# Side chains at a minibinder's interface with YgiN

The target was the quinol monooxygenase YgiN.

Target sequence: MSEIIEWVLEMDVRDGQGDNVQPLLEEMVQAAEADEPRTLHCEFYMSDDRRTCTVLERYADNAAVMAHFAQFGGRFADRFTELFMPVRLTVYGPATAAVMSVLAGYGGVRLDRVAGFHR

Starting binder sequence: MSELEIQALVVAEFKEIMAEHEKNGLTEEVLEEIEEEKEKLKERIQKSDEYDDDLKEKLKGLLAFAFNLYKWKYR

Computed backbone of the complex, before any changes:
Amino acid sequence: MSEIIEWVLEMDVRDGQGDNVQPLLEEMVQAAEADEPRTLHCEFYMSDDRRTCTVLERYADNAAVMAHFAQFGGRFADRFTELFMPVRLTVYGPATAAVMSVLAGYGGVRLDRVAGFHR
Amino acid sequence: MSELEIQALVVAEFKEIMAEHEKNGLTEEVLEEIEEEKEKLKERIQKSDEYDDDLKEKLKGLLAFAFNLYKWKYR
């Protein structure tokens, strides 16, 4: 079975923070790409009106997720939460209770993969 | 004990601390108390002989992340 963990986090941009979004997101993506080889995808998308942001993330396994949490928490979490309000979190794959407990503040839902493949 | 299991136990301990303090309501004073407990945990981790430097940094980052997500409930 696949060990891949993915999630989609939908967020609103907090009032007054719009100009701070792009610089932070670029810095986060560059850091993950450089320092987290087992974070396989990290992609941010903005709505046309620039009021909402969605991030798609993919990890090789639960250990990769926990490594990302540790790095993110040490570097970016404060700035990230000043820019965004969480709206909905959906987690896909065999995320452990430990991973889900870190994410519990968002009330996220975890879904099992019942069919599919990755390349 | 694996690194992932150690990480899970440390997060669970901190979540219990947050839940206990939250009984007094989710106020700025309670958040300050929780932050003090987080710093005590970080100091205990830093002083531990059980973990190498890499694991110590990961554990401290996890505590920072967990507290940051907890604060989102306040904001």

All structures and binding outcomes here were predicted by a computational model, not measured in an experiment.

## The helix 1 contact with the target's S101

The first mutant combined K15Q in the binder's helix 1 with K73L in helix 3, and predicted binding was essentially unchanged. Glutamine kept the lysine's hydrogen bond to the backbone of the target's S101 but no longer packed against that residue, while L73 settled against the target's G105. The starting design remained the running best.

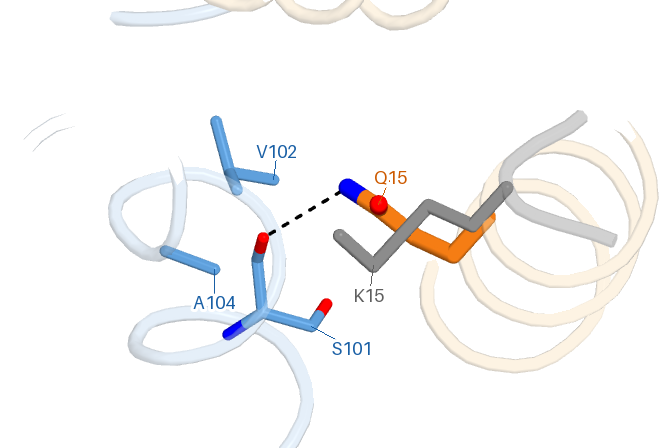
K15Q beside the target's S101, V102 and A104, with the old side chain in gray, the new one in orange and target residues in blue. These views use one predicted model apiece and draw its polar contacts as dashes; some don't hold up in repeat predictions, and the text doesn't count them.

K15R also made no appreciable difference to predicted binding and was set aside. Arginine lay against the target's S101 without the hydrogen bond, suggesting that this bond contributed little.

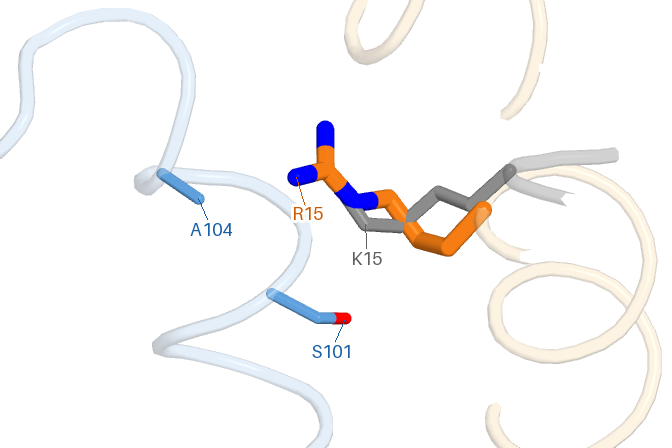
K15R near the target's S101 and A104.

## Around the target's M66, F69 and A70

L62I, in helix 3, was predicted to strengthen binding greatly and became the running best. Both side chains touched the target's M66, F69 and A70, but isoleucine branches closer to the backbone and may have fitted this hydrophobic patch more snugly. Elsewhere, the binder's V11, A66 and N68 gained packing against the target's A98, V102 and D78, respectively, while its K15 let go of the target's S101.

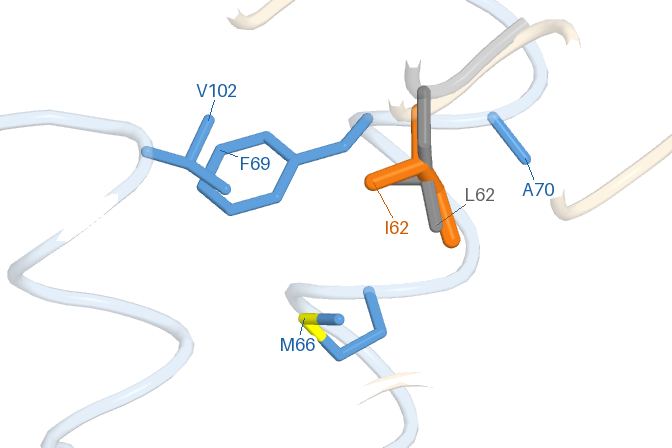
L62I with the target's M66, F69, A70 and V102.

With I62R, predicted binding weakened sharply, so isoleucine stayed. The mutant could not be placed reliably on the target, leaving no new contacts to interpret. Burying a charge in a hydrophobic patch is a plausible cause.

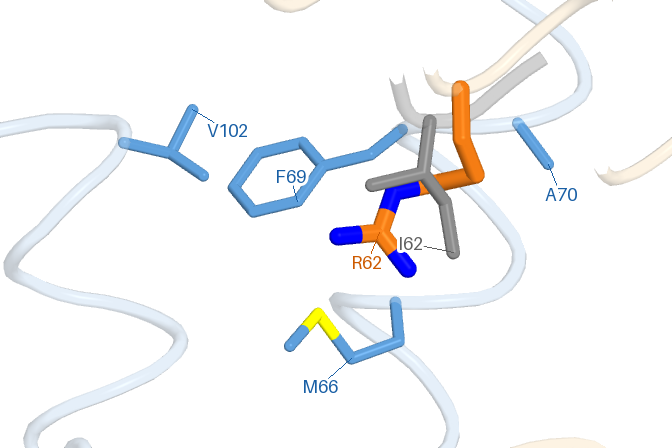
I62R with the target's M66, F69, A70 and V102.

The helix 1 pair L4E and A8L was predicted to weaken binding substantially and was dropped. The binder's L4 had rested on the target's M66, whereas glutamate found no consistent partner. L8 made fuller contact with the target's A98 than alanine had. The lost hydrophobic contact may have outweighed that gain, though neither mutation was tested alone.

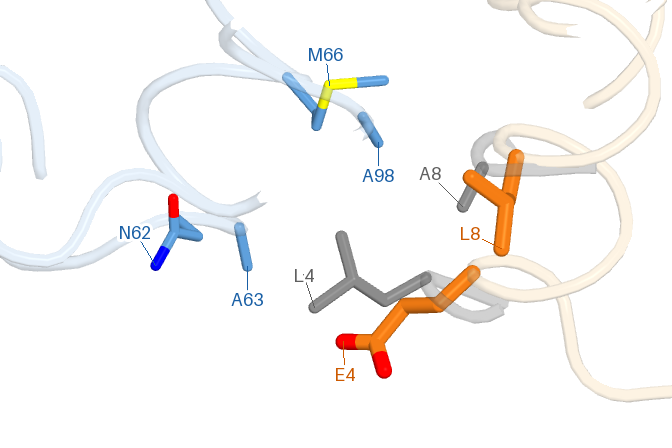
L4E and A8L near the target's N62, A63, M66 and A98.

## Along the target from G73 to P86

Together, Q7A and A64T weakened predicted binding considerably and were not kept. The shortened A7 only grazed the target's M66, where glutamine had packed, and T64 stayed against the target's G73. The binder's F65 gained the target's A77 but lost F72 and V102, hinting at a less favorable seating of helix 3.

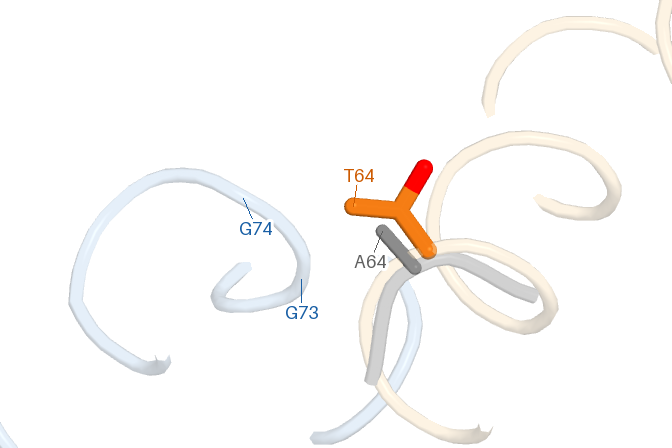
A64T beside the target's G73 and G74.

N68A, in helix 3, was predicted to strengthen binding and joined L62I in the running best. Alanine gave up asparagine's hydrogen bond to the target's D78 but still packed against both A77 and D78 there. Alanine favors helices far more than asparagine does and has no polar group to strip of water, which may have more than repaid the lost bond.

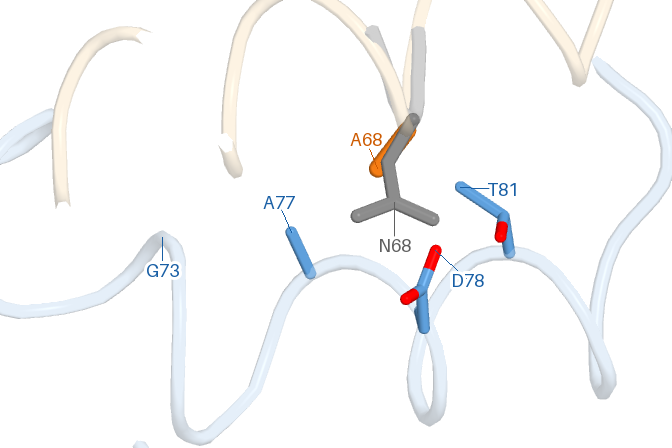
N68A with the target's G73, A77, D78 and T81.

The next mutant, Q7H with A64E, weakened predicted binding and was left behind. H7 retained the contact with the target's M66, and E64 reached the target's G74 as well as G73. Other contacts slipped, including that of the binder's V11 with the target's A98, but they did not reveal which mutation was responsible.

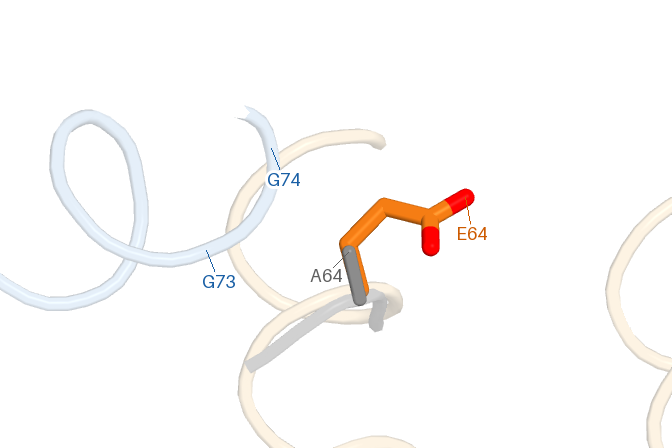
A64E beside the target's G73 and G74.

W72F, near the end of helix 3, left predicted binding about level, and tryptophan stayed. It had touched a broad target surface, including L9, M11 and F80, and hydrogen-bonded to the target's backbone at T81 and F84. Phenylalanine made neither bond and packed on the target's T81, M85, P86 and Y106. A smaller aromatic ring apparently sufficed.

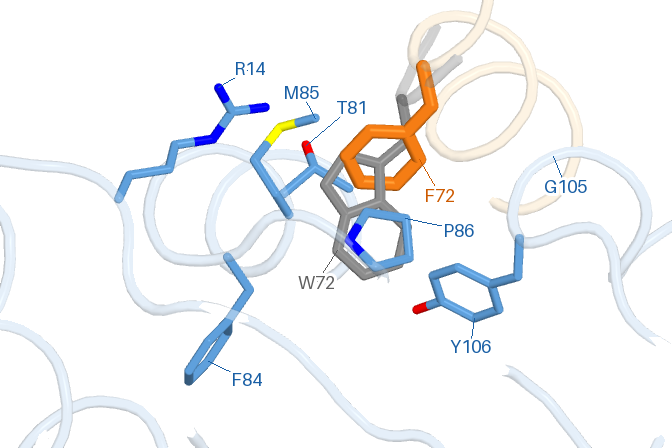
W72F among the target's T81, F84, M85, P86 and Y106.

## Between the target's F69 and V102

Combining I62V with A66V was predicted to weaken binding greatly, so neither was carried forward. Valine, one carbon smaller than isoleucine, kept the target's F69 and A70 but fell short of M66. The binder's V66 touched the target's V102, as alanine had. Too little bulk at one site or too much at the other could explain the loss.

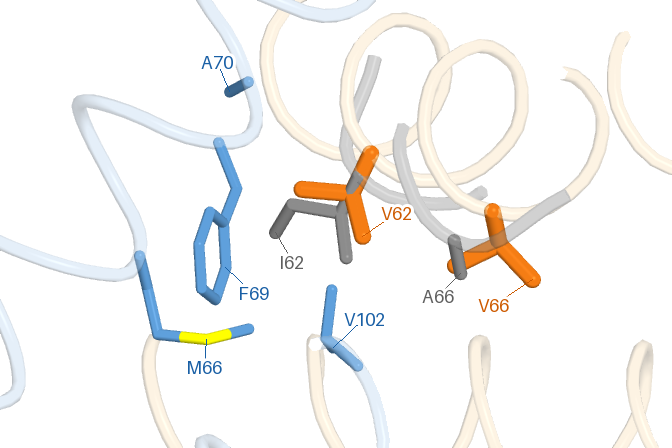
I62V and A66V with the target's M66, F69, A70 and V102.

A66Y alone made predicted binding much weaker, and alanine was retained. Tyrosine reached the target's S101 in addition to V102, but the binder's F65, A68 and L69 lost their respective contacts with the target's H68, D78 and L103. The large ring may have acted as a wedge, shifting the rest of helix 3.

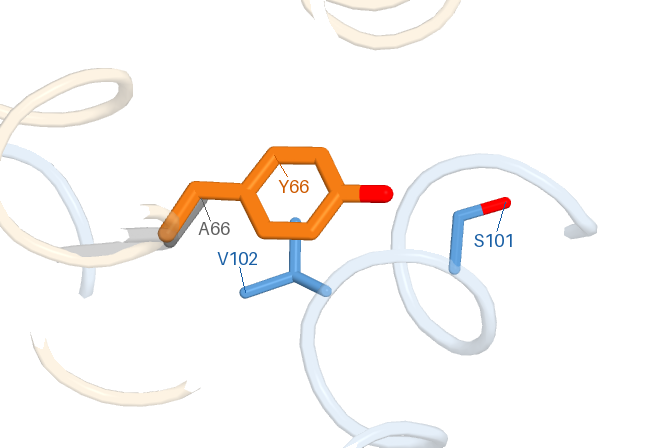
A66Y beside the target's S101 and V102.

G61V with A64Q also brought a large predicted loss of binding and was discarded. The binder's G61 had only skimmed the target, whereas valine pressed against the target's A70 and G73. Q64 held no lasting contact where alanine had met the target's G73, and the binder's I62 lost the target's M66. Crowding at position 61 is one possible reading, though the pair did not isolate it.

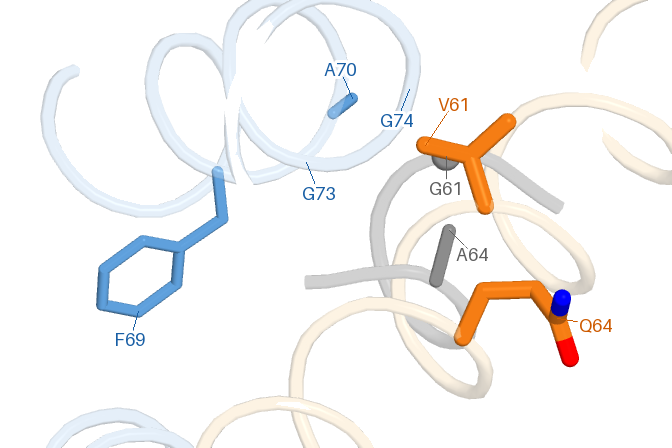
G61V and A64Q with the target's F69, A70, G73 and G74.

In helix 1, V11R was predicted to weaken binding severely and was not adopted. Valine had nestled against the target's A98 and V102. The arginine mutant's placement was too uncertain to read, but a long, charged side chain seems a poor match for those small nonpolar residues.

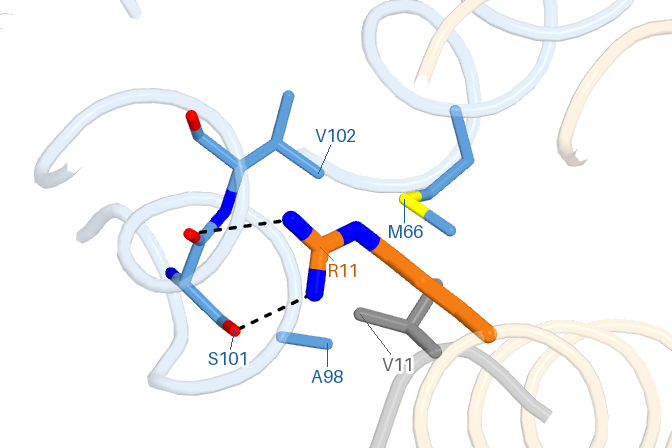
V11R near the target's M66, A98, S101 and V102.

F65R weakened predicted binding, leaving the running best unchanged. Phenylalanine had spread across the target's H68, F69, F72, G73, A77 and V102. Arginine packed only on the target's F69 and hydrogen-bonded to its H68, probably too little compensation for bringing a charge into largely nonpolar surroundings.

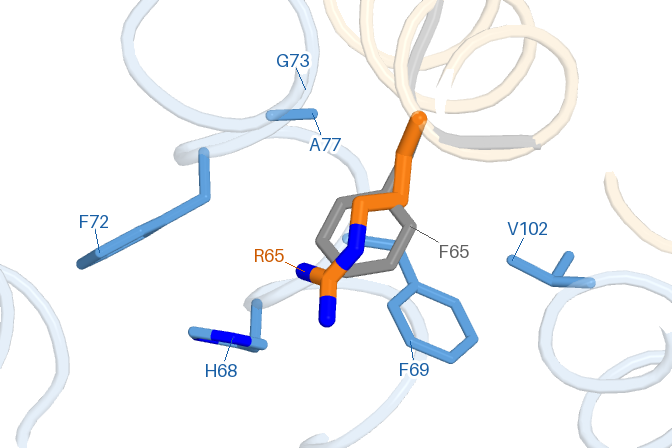
F65R among the target's H68, F69, F72, G73, A77 and V102.

F65A paired with W72Y was predicted to strengthen binding, and both entered the running best. Of phenylalanine's partners, A65 kept only the target's F69. Y72 packed against the target's T81, M85, P86, G105 and Y106 and preserved tryptophan's hydrogen bond to the target's F84 backbone. Tyrosine may have offered a useful mix of compact ring and hydrogen bonding, or alanine may have eased crowding. Neither was tested alone, so the gain belongs to the pair.

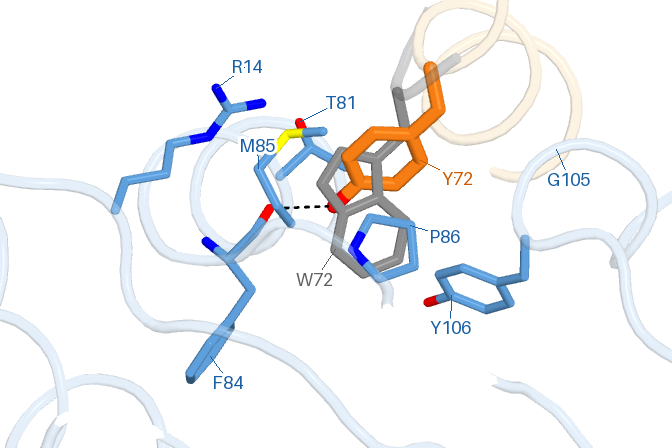
W72Y among the target's T81, F84, M85, P86, G105 and Y106.

With I62R and A65L, predicted binding fell steeply, and the pair was dropped. L65 added the target's F72 and V102 to alanine's contact, but R62 kept only the target's F69, losing M66 and A70. The binder's L4, Q7 and V11 also lost contacts. Arginine was the likelier cause, given its earlier effect alone.

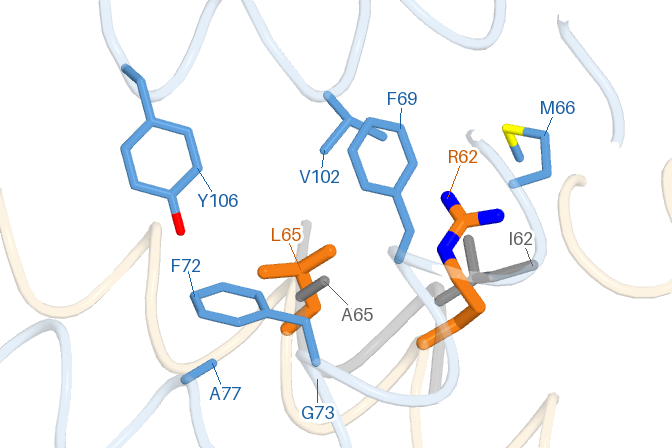
I62R and A65L with the target's M66, F69, F72 and V102.

## Near the target's D78, A98 and A70

A64Y had little effect on predicted binding and was not kept. Tyrosine extended past the target's G73 to A77 and D78, hydrogen-bonding to the latter. Meanwhile, the binder's K71 lost its salt bridge to that aspartate, and its A68 lost the target's A77. The gains and losses may have cancelled, but there was evidently room for a large side chain.

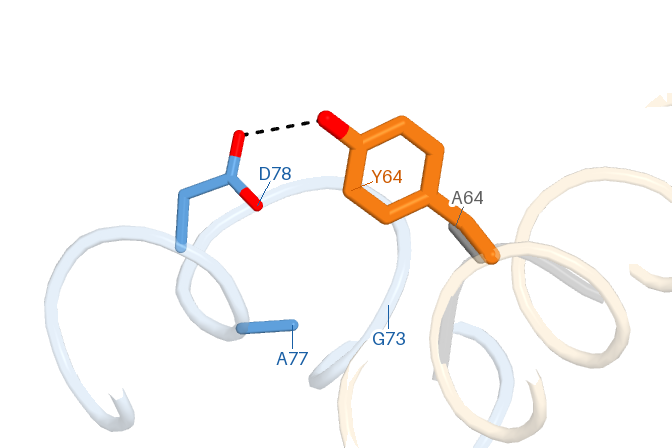
A64Y beside the target's G73, A77 and D78.

V11N was predicted to weaken binding, so valine remained. Asparagine replaced the packing on the target's A98 and V102 with a hydrogen bond to the A98 backbone. Taken with V11R, this suggested that nonpolar contact mattered more here than a polar bond.

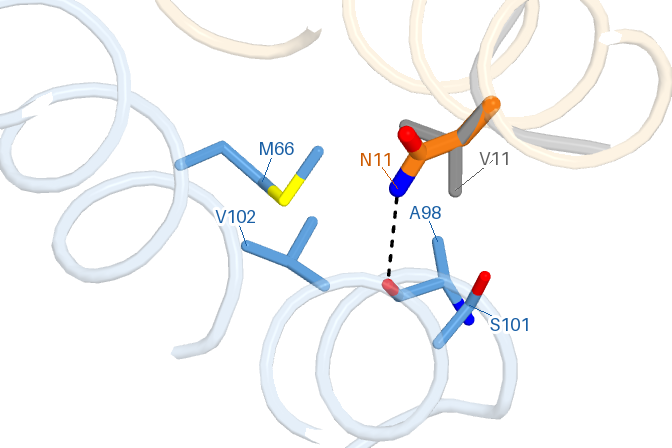
V11N near the target's M66, A98, S101 and V102.

K58Y, in helix 3, weakened predicted binding and was set aside. Tyrosine kept lysine's contact with the target's A70 and added its A67. However, the binder's V11 lost the target's A98, and its Y72 lost the hydrogen bond to the target's F84. The local contacts alone did not explain the result.

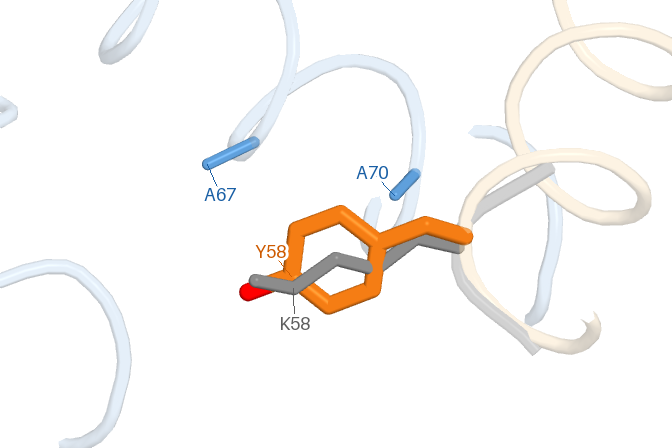
K58Y beside the target's A67 and A70.

## The whole interface

The best design overall carried L62I, F65A, N68A and W72Y. It was predicted to bind far more strongly than the starting design, and its interface was modelled with confidence.

Final binder sequence: MSELEIQALVVAEFKEIMAEHEKNGLTEEVLEEIEEEKEKLKERIQKSDEYDDDLKEKLKGILAAAFALYKYKYR

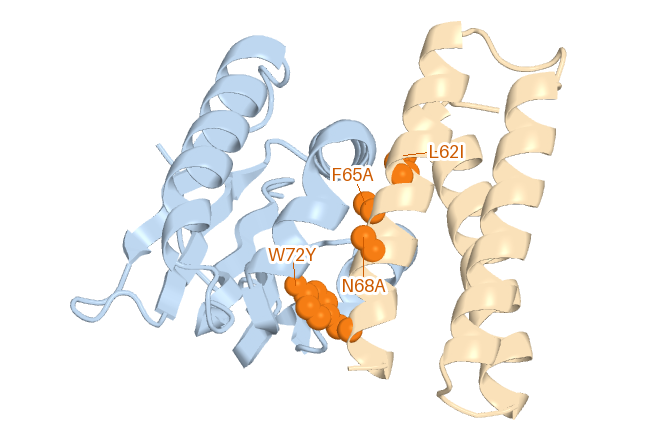
The final complex, with the target in pale blue, the binder in pale orange and side chains that differ from the start as orange spheres.

The predictions favor closely fitted hydrophobic side chains against YgiN's helices. The clearest cases are isoleucine at binder position 62, on the target's M66, F69 and A70, and valine at 11, on the target's A98 and V102. The binder's L4 and Q7 also cover the target's M66, though the evidence for keeping them comes only from paired mutations.

Along binder helix 3, the predictions favor alanine at 66 and 68, and at 65 when paired with Y72. Position 72 accommodated each aromatic ring tried against the target's T81, P86 and Y106. Lysine did better than tyrosine at 58, and the binder's K71 supplies a salt bridge to the target's D78. Binder position 15 appears tolerant.

The predictions argue against arginine at binder positions 11, 62 and 65, asparagine at 11, a bulky ring at 66 and, less certainly, added bulk at 61. They also caution against judging a side chain by its own contacts: several larger residues touched more of the target while contacts elsewhere slipped and predicted binding weakened.